# Mutational analysis of a nanobody designed against Methanoplanus glutaredoxin

Target, glutaredoxin from Methanoplanus: MGENLNIVVYTLEICPNCEILKTFIKANGFEYSELDLSDPVNMTELRLNNVFVREAPVLQVGDTFLTSSEIFKEGSVNADTVLPLIKGD

Starting nanobody: QVQLQESGGGLVQAGGSLRLSCAASGNFSSNYIEGWYRQAPGKEREFVASISSGGNTYYADSVKGRFTISRDNAKNTVYLQMNSLKPEDTAVYYCAVRLYYDDDDLGSESYWGQGTQVTVSS

Modelled complex:
């Protein structure tokens, strides 16, 4: 059941991995909100959730956060990690 | 400080080709992502293509198979070869770069060119 629509992608303007992730999410039939990672408010929120990012993207689904190293495997989205999360399982 | 200057835009008939160039001045960090973006009238700016300092490329689905990004490191210039152009490719094309510093540095810097107009007539 894909009822958890609280998918947020934290991005930067010039970010190929951000484009890869956004394309992956839409290709699987899901919508997402986008927040600017360079905005101090968004950066503070991530740090309060123990996300100490150095790169975009960061994926948030509900209270779960994935960093770029967790999202990607060898230059592509790690579907085994990302799909269960965005599907709400 | 980095400055980016696009060139090579113009008017072309559908099915035609253009090659855009983006000459960079200033010092790049060793780790960076360069790319092309475009903005048509009344639309948001959208990603077109990118190339990393390591040579990895990525393309928007709408241009895959038609556009090719490449870089000449000696000239500090990135290119976008645009083939099989369609009226829907009409836009201002911007070159952009994001520079990354040390793994322990939380910052990165971005720079944008001024844009070059591409018009594809039917």
């Amino acid at each position: 059941m894909g009822e958890n629509l609280n998918i947020v992608v934290y991005t930067l303007e010039i970010c190929p991995n951000c484009e890869i992730l956004k394309t992956f999410i839409k290709a699987n039939g899901f919508e997402y909100s986008e927040l600017d990672l360079s905005d101090p408010v968004n950066m503070t929120e991530l740090r309060l959730n123990n996300v100490f990012v150095r790169e975009a993207p960061v994926l948030q689904v509900g209270d779960t956060f994935l960093t770029s190293s967790e999202i990607f495997k060898e230059g592509s989205v790690n579907a085994d990690t990302v799909l269960p999360l965005i599907k709400g399982d | 400080q980095v400055q980016l200057q696009e060139s090579g835009g113009g008017l072309v008939q559908a099915g035609g080709s253009l090659r855009l160039s983006c000459a960079a001045s200033g010092n790049f960090s060793s780790n960076y992502i360069e790319g092309w973006y475009r903005q048509a009238p009344g639309k948001e700016r959208e990603f077109v293509a990118s190339i990393s300092s390591g040579g990895n490329t990525y393309y928007a689905d709408s241009v895959k198979g038609r556009f090719t990004i490449s870089r000449d490191n000696a000239k500090n210039t990135v290119y976008l070869q645009m083939n099989s152009l369609k009226p829907e490719d009409t836009a201002v094309y911007y070159c952009a770069v994001r520079l990354y510093y040390d793994d322990d540095d939380l910052g990165s810097e971005s720079y944008w060119g001024q844009g070059t107009q591409v018009t594809v007539s039917s």

The site comprises the target's Leu12 to Cys15 loop, the helix that follows from Pro16 to Ile20, and residues around Leu37, Met43, Arg54 and Gly75. Numbering is sequential along each chain and follows no antibody scheme. All structures and changes in binding are computed predictions, not measurements. Each variant is compared with the reference, the best design so far, which is initially the starting nanobody.

(1) Tyr58Arg in CDR2 and Asp105Met in CDR3 are together predicted to be advantageous. The starting nanobody has no reliably modelled binding position, whereas the variant sets Arg58 against target Pro16 and Ile20, and Met105 among target Leu12, Leu37 and Val53 to Ala56. Methionine plausibly suits this partly hydrophobic patch better than a carboxylate, although the mutations are not tested separately. Both enter the reference.

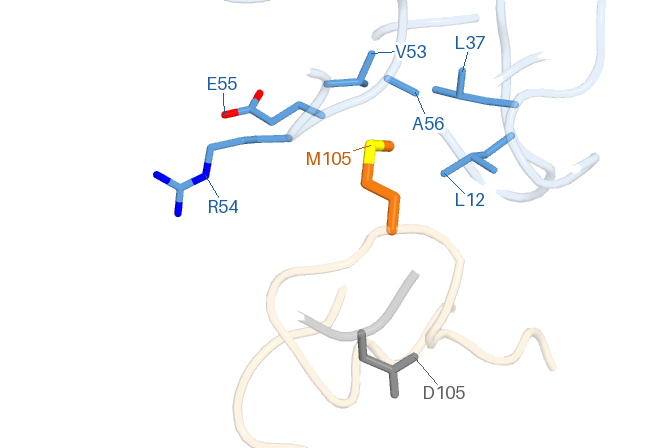
Asp105Met near target Leu12, Leu37 and Val53 to Ala56, with the old binder laid onto the new pose (old side chain gray, new orange, target blue). The close-ups each come from a single predicted structure, whose polar contacts are dashed; the text counts only contacts that most of the models share.

(2) Tyr111Asp in CDR3 is predicted to be severely damaging. Tyr111 only grazes target Ile14, yet the variant cannot be placed confidently. So slight a contact does not explain the loss; the ring may support the loop, or the added charge may be unfavorable.

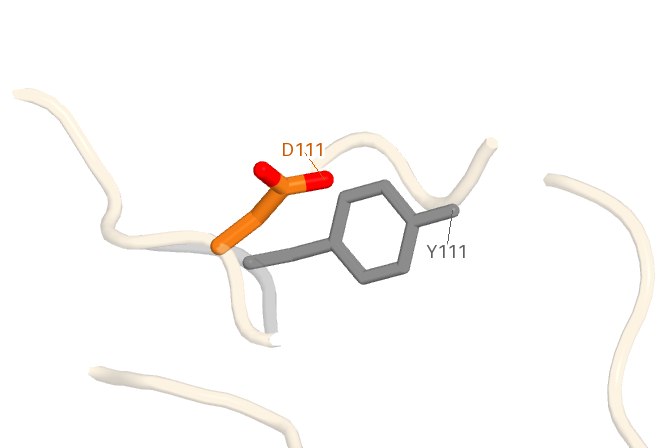
Tyr111Asp, with the variant laid onto the earlier design's pose.

(3) The predicted effect of Leu106Gln in CDR3 is negative. Leu106 rests against target Ser38, and with glutamine the binding position becomes uncertain. This suggests a preference for a nonpolar side chain, and leucine stays.

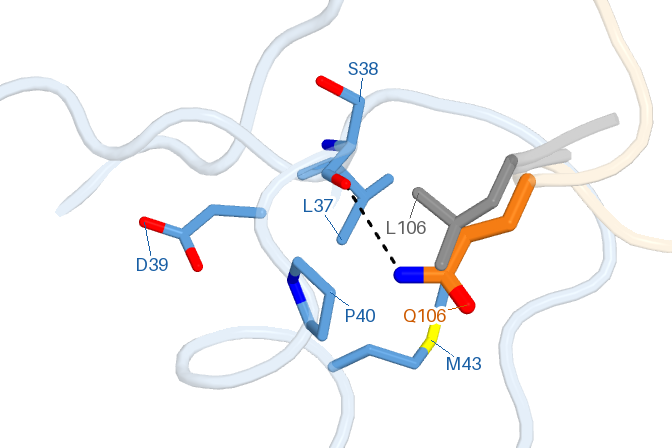
Leu106Gln near target Leu37, Ser38 and Met43.

(4) Ser110Asn in CDR3 is predicted to be helpful and is carried forward. Serine touches target Ile14, while the longer asparagine also reaches target Glu13 and hydrogen-bonds to it, a likely source of the gain. Elsewhere, binder Leu106 picks up target Leu37 and Met43, binder Arg98 loses its bond to the Glu13 backbone, and binder Met105 loses target Leu12 and Val53.

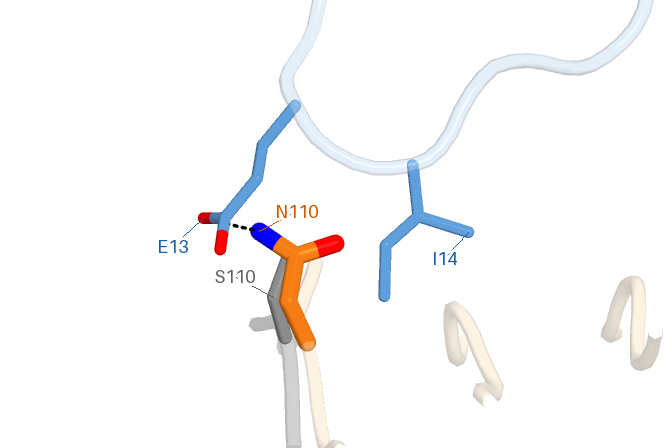
Ser110Asn beside target Glu13 and Ile14.

(5) The Asn110His variant is expected to be a weaker binder. Histidine keeps the hydrogen bond to target Glu13 and the packing with Glu13 and Ile14, and binder Arg98 and Met105 even gain interactions. The contacts do not account for the decline, and asparagine is retained.

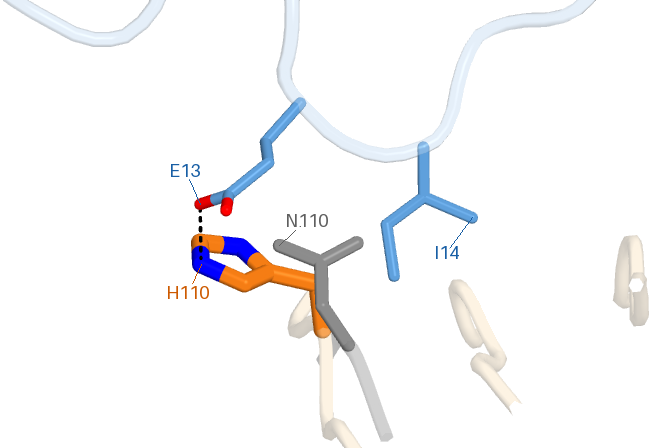
Asn110His beside target Glu13 and Ile14.

(6) Combining Arg58Tyr with Arg98Lys and Leu106Ile in CDR3 has a strongly negative predicted effect. In the reference, Arg58 hydrogen-bonds to target Asn17, Arg98 lies against target Leu12 and Ile14, and Leu106 meets target Leu37, Met43 and Glu55. The variant yields no dependable complex, and this comparison cannot assign the loss to any one mutation.

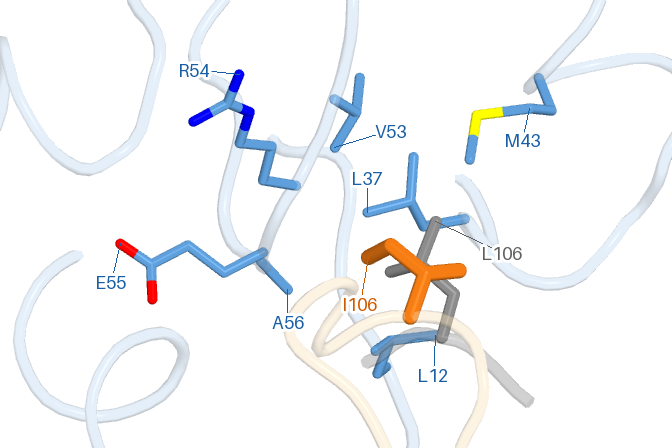
Leu106Ile near target Leu37, Met43 and Val53 to Ala56.

(7) Arg98Lys, Tyr100Ile and Leu106Ile, all in CDR3, are predicted to be highly advantageous as a set, and give the new reference. Lys98 keeps target Ile14 and hydrogen-bonds to the Glu13 backbone. Ile106 keeps target Leu37 and exchanges Met43 and Glu55 for Val53 and Arg54, while binder position 100 makes no persistent contact before or after. Binder Met105 gains a backbone-to-backbone hydrogen bond with target Arg54, and framework Trp112 reaches target Glu13. The contrast with variant 6 suggests that Arg58Tyr hurts, Tyr100Ile helps, or both.

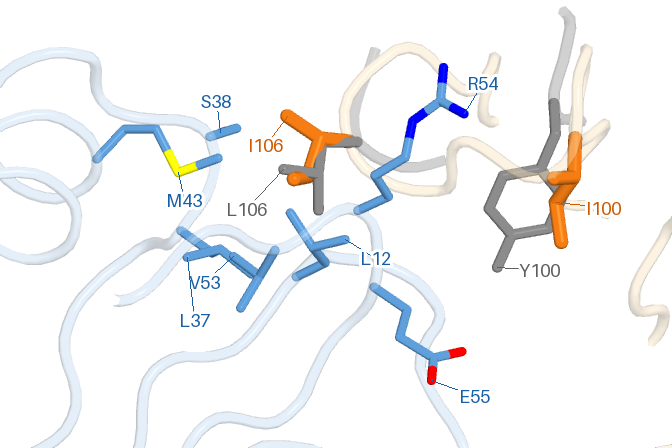
Leu106Ile and Tyr100Ile, with target residues including Leu37, Val53 and Arg54.

(8) Met105Val is predicted to be harmful. Valine still touches target Leu12 and Glu55, but the backbone hydrogen bond with target Arg54 disappears. A short, β-branched side chain may hold the loop less favorably for that bond.

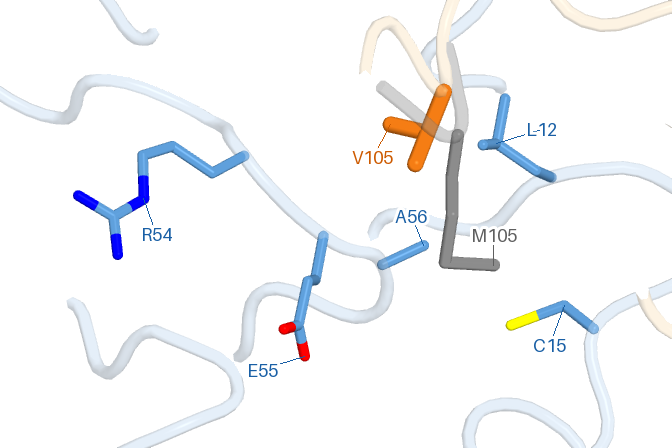
Met105Val among target Leu12, Arg54 and Glu55.

(9) With Asp104Lys and Met105Trp in CDR3, the nanobody is expected to be a much weaker binder. Lys104 gives up the aspartate's marginal contact with target Arg54. Trp105 touches target Leu12, Arg54 and Glu55 without forming the backbone bond, and binder Ile106 loses Arg54. Charge repulsion and excess bulk are both plausible causes.

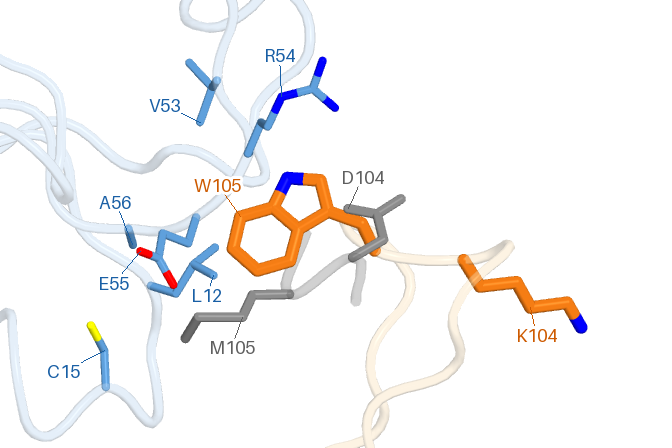
Met105Trp and Asp104Lys near target Leu12, Cys15 and Val53 to Ala56.

(10) For Gly107Asn in CDR3, the predicted effect is positive, and the mutation joins the reference. Neither residue engages the target consistently, while binder Ile106 loses target Arg54 and binder Trp112 loses its packing with target Glu13. The contacts leave the gain unexplained, though replacing glycine may restrain the loop.

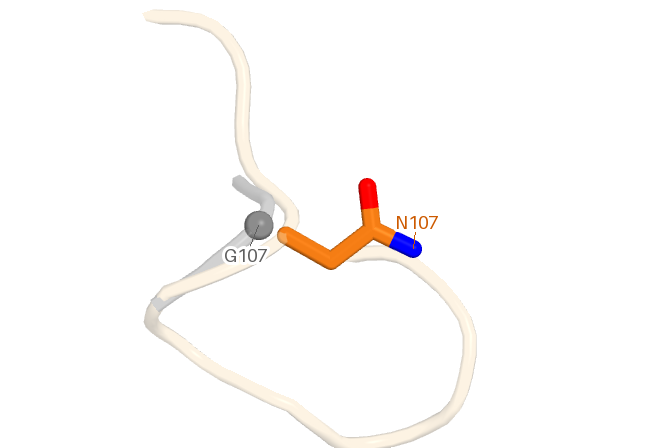
Gly107Asn, with no target residue close enough to draw.

(11) Arg58Tyr alone is predicted to be damaging. Tyrosine keeps target Ile20 and Gly75 but loses target Pro16 and the hydrogen bond to Asn17. Arginine appears to suit this helix because it combines an aliphatic stem for packing with a hydrogen-bonding tip.

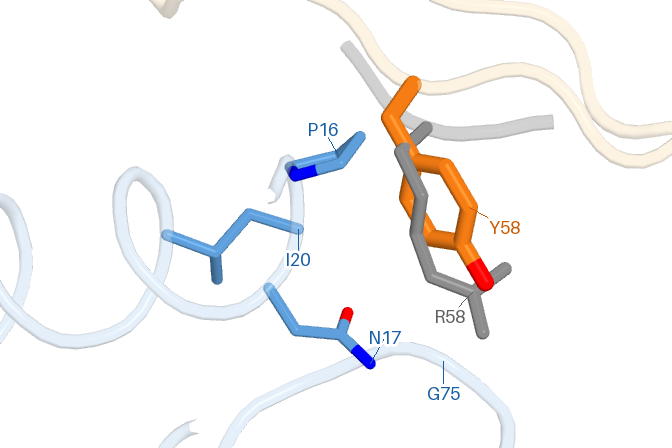
Arg58Tyr beside target Pro16, Asn17, Ile20 and Gly75.

(12) Asp104Val has a negative predicted effect. Asp104 now lies against target Arg54, which valine only brushes, and a new contact between binder Met105 and target Ala56 does not compensate. Together with variant 9, this suggests that a negative charge is preferred beside the arginine.

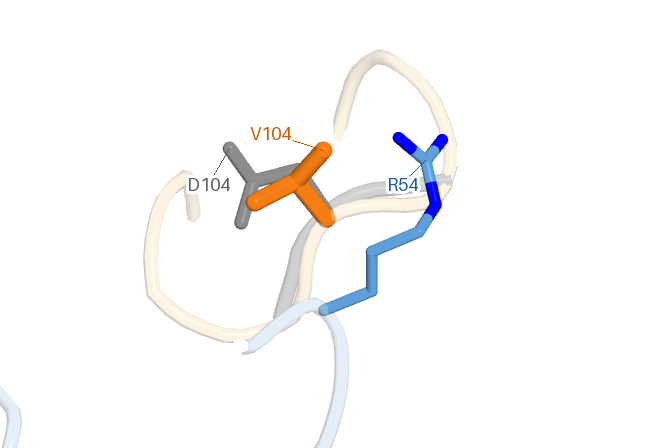
Asp104Val beside target Arg54.

(13) Lys98Tyr is predicted to be very harmful. Lysine lies along target Ile14 and bonds to the Glu13 backbone, whereas the tyrosine variant has no reliable placement. A rigid ring probably fits poorly where the flexible, basic lysine and arginine are both accommodated.

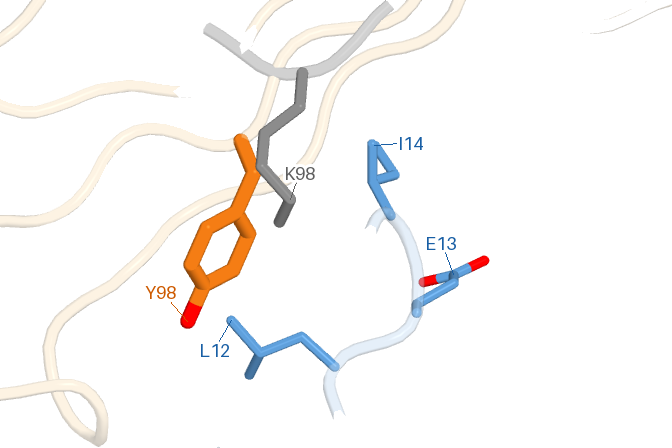
Lys98Tyr beside target Leu12, Glu13 and Ile14.

(14) A variant carrying Arg58Asn, Asn110Ile and Tyr111Phe is expected to be a far weaker binder. Asn58 loses target Gly75 and the hydrogen bond to Asn17, Ile110 cannot make the side-chain bond to target Glu13, and Phe111 has no lasting contact. Target Ile14 gains packing from binder Tyr37 and a backbone bond from binder Lys98, but loses binder Ala96. The missing hydrogen bonds may explain the result, although no mutation is isolated.

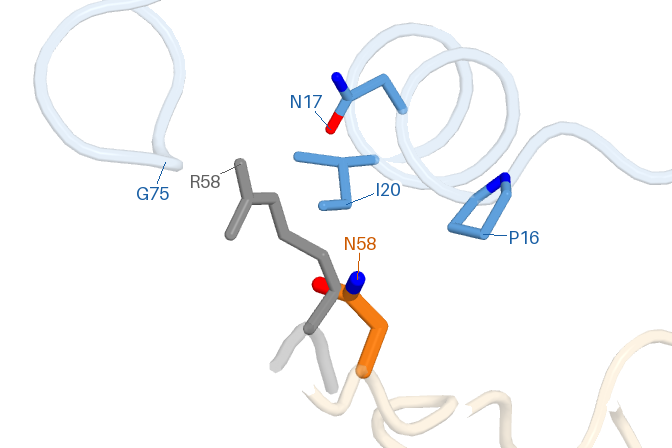
Arg58Asn beside target Pro16, Asn17, Ile20 and Gly75.

(15) Tyr59Trp in CDR2 is predicted to be tolerated, with essentially no change. Tyrosine has no persistent target contact, and the larger tryptophan merely skims target Ile20, consistent with a peripheral position. The reference keeps tyrosine.

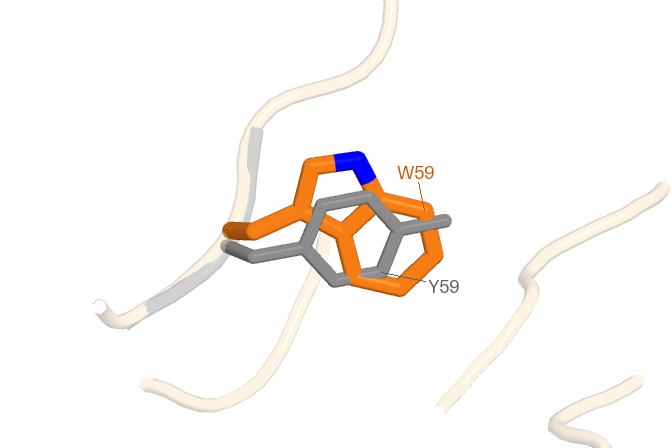
Tyr59Trp, with no target residue close enough to draw.

(16) The predicted effect of Met105Gly is strongly negative. Methionine contacts target Leu12, Cys15 and Glu55 and bonds to the Arg54 backbone, while glycine only grazes Leu12. Binder Ile106 and Ala96 also lose packing, although binder Arg58 gains a bond to the target Gly75 backbone, and the bond from binder Lys98 shifts from target Glu13 to Ile14. Removing the side chain probably both leaves a gap and loosens the loop.

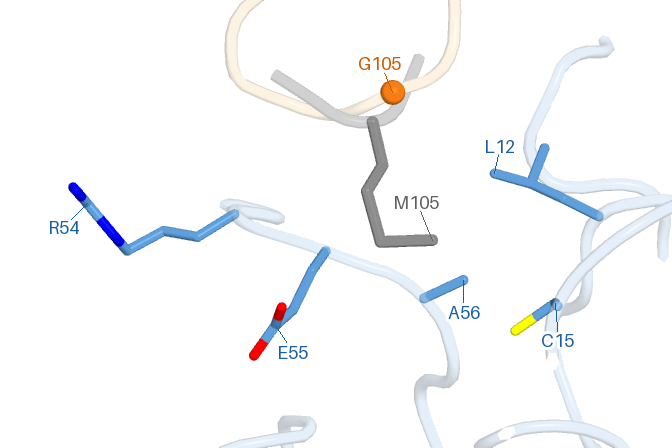
Met105Gly among target Leu12, Cys15, Arg54 and Glu55.

The best design is variant 10, which carries Tyr58Arg, Arg98Lys, Tyr100Ile, Asp105Met, Leu106Ile, Gly107Asn and Ser110Asn. It has a confidently modelled interface and is predicted to be far superior to the starting nanobody.

Final sequence: QVQLQESGGGLVQAGGSLRLSCAASGNFSSNYIEGWYRQAPGKEREFVASISSGGNTRYADSVKGRFTISRDNAKNTVYLQMNSLKPEDTAVYYCAVKLIYDDDMINSENYWGQGTQVTVSS

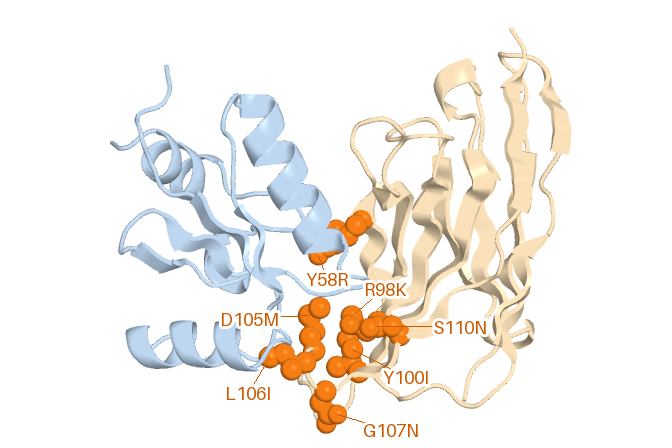
The final complex, with the target pale blue, the binder pale orange and side chains that differ from the start as orange spheres.

The predictions favor a binder with nonpolar CDR3 anchors flanked by polar contacts. Position 105 prefers the long, flexible methionine, against target Leu12 and Cys15, and position 106 an aliphatic residue against target Leu37 and Met43. Acidic Asp104 suits target Arg54, while Lys98 and Asn110 hydrogen-bond to target Glu13 and, with binder Ala96 and Trp112, surround target Ile14. On the target helix, binder Arg58 is favored for its bond to Asn17, and binder Ile33, Phe47 and Ser50 cover Pro16. Asn107 and Tyr111 are preferred despite little or no direct contact. Substitutions predicted to be worth avoiding are tyrosine at 58 or 98, valine at 104, short side chains at 105, glutamine at 106, histidine at 110 and aspartate at 111.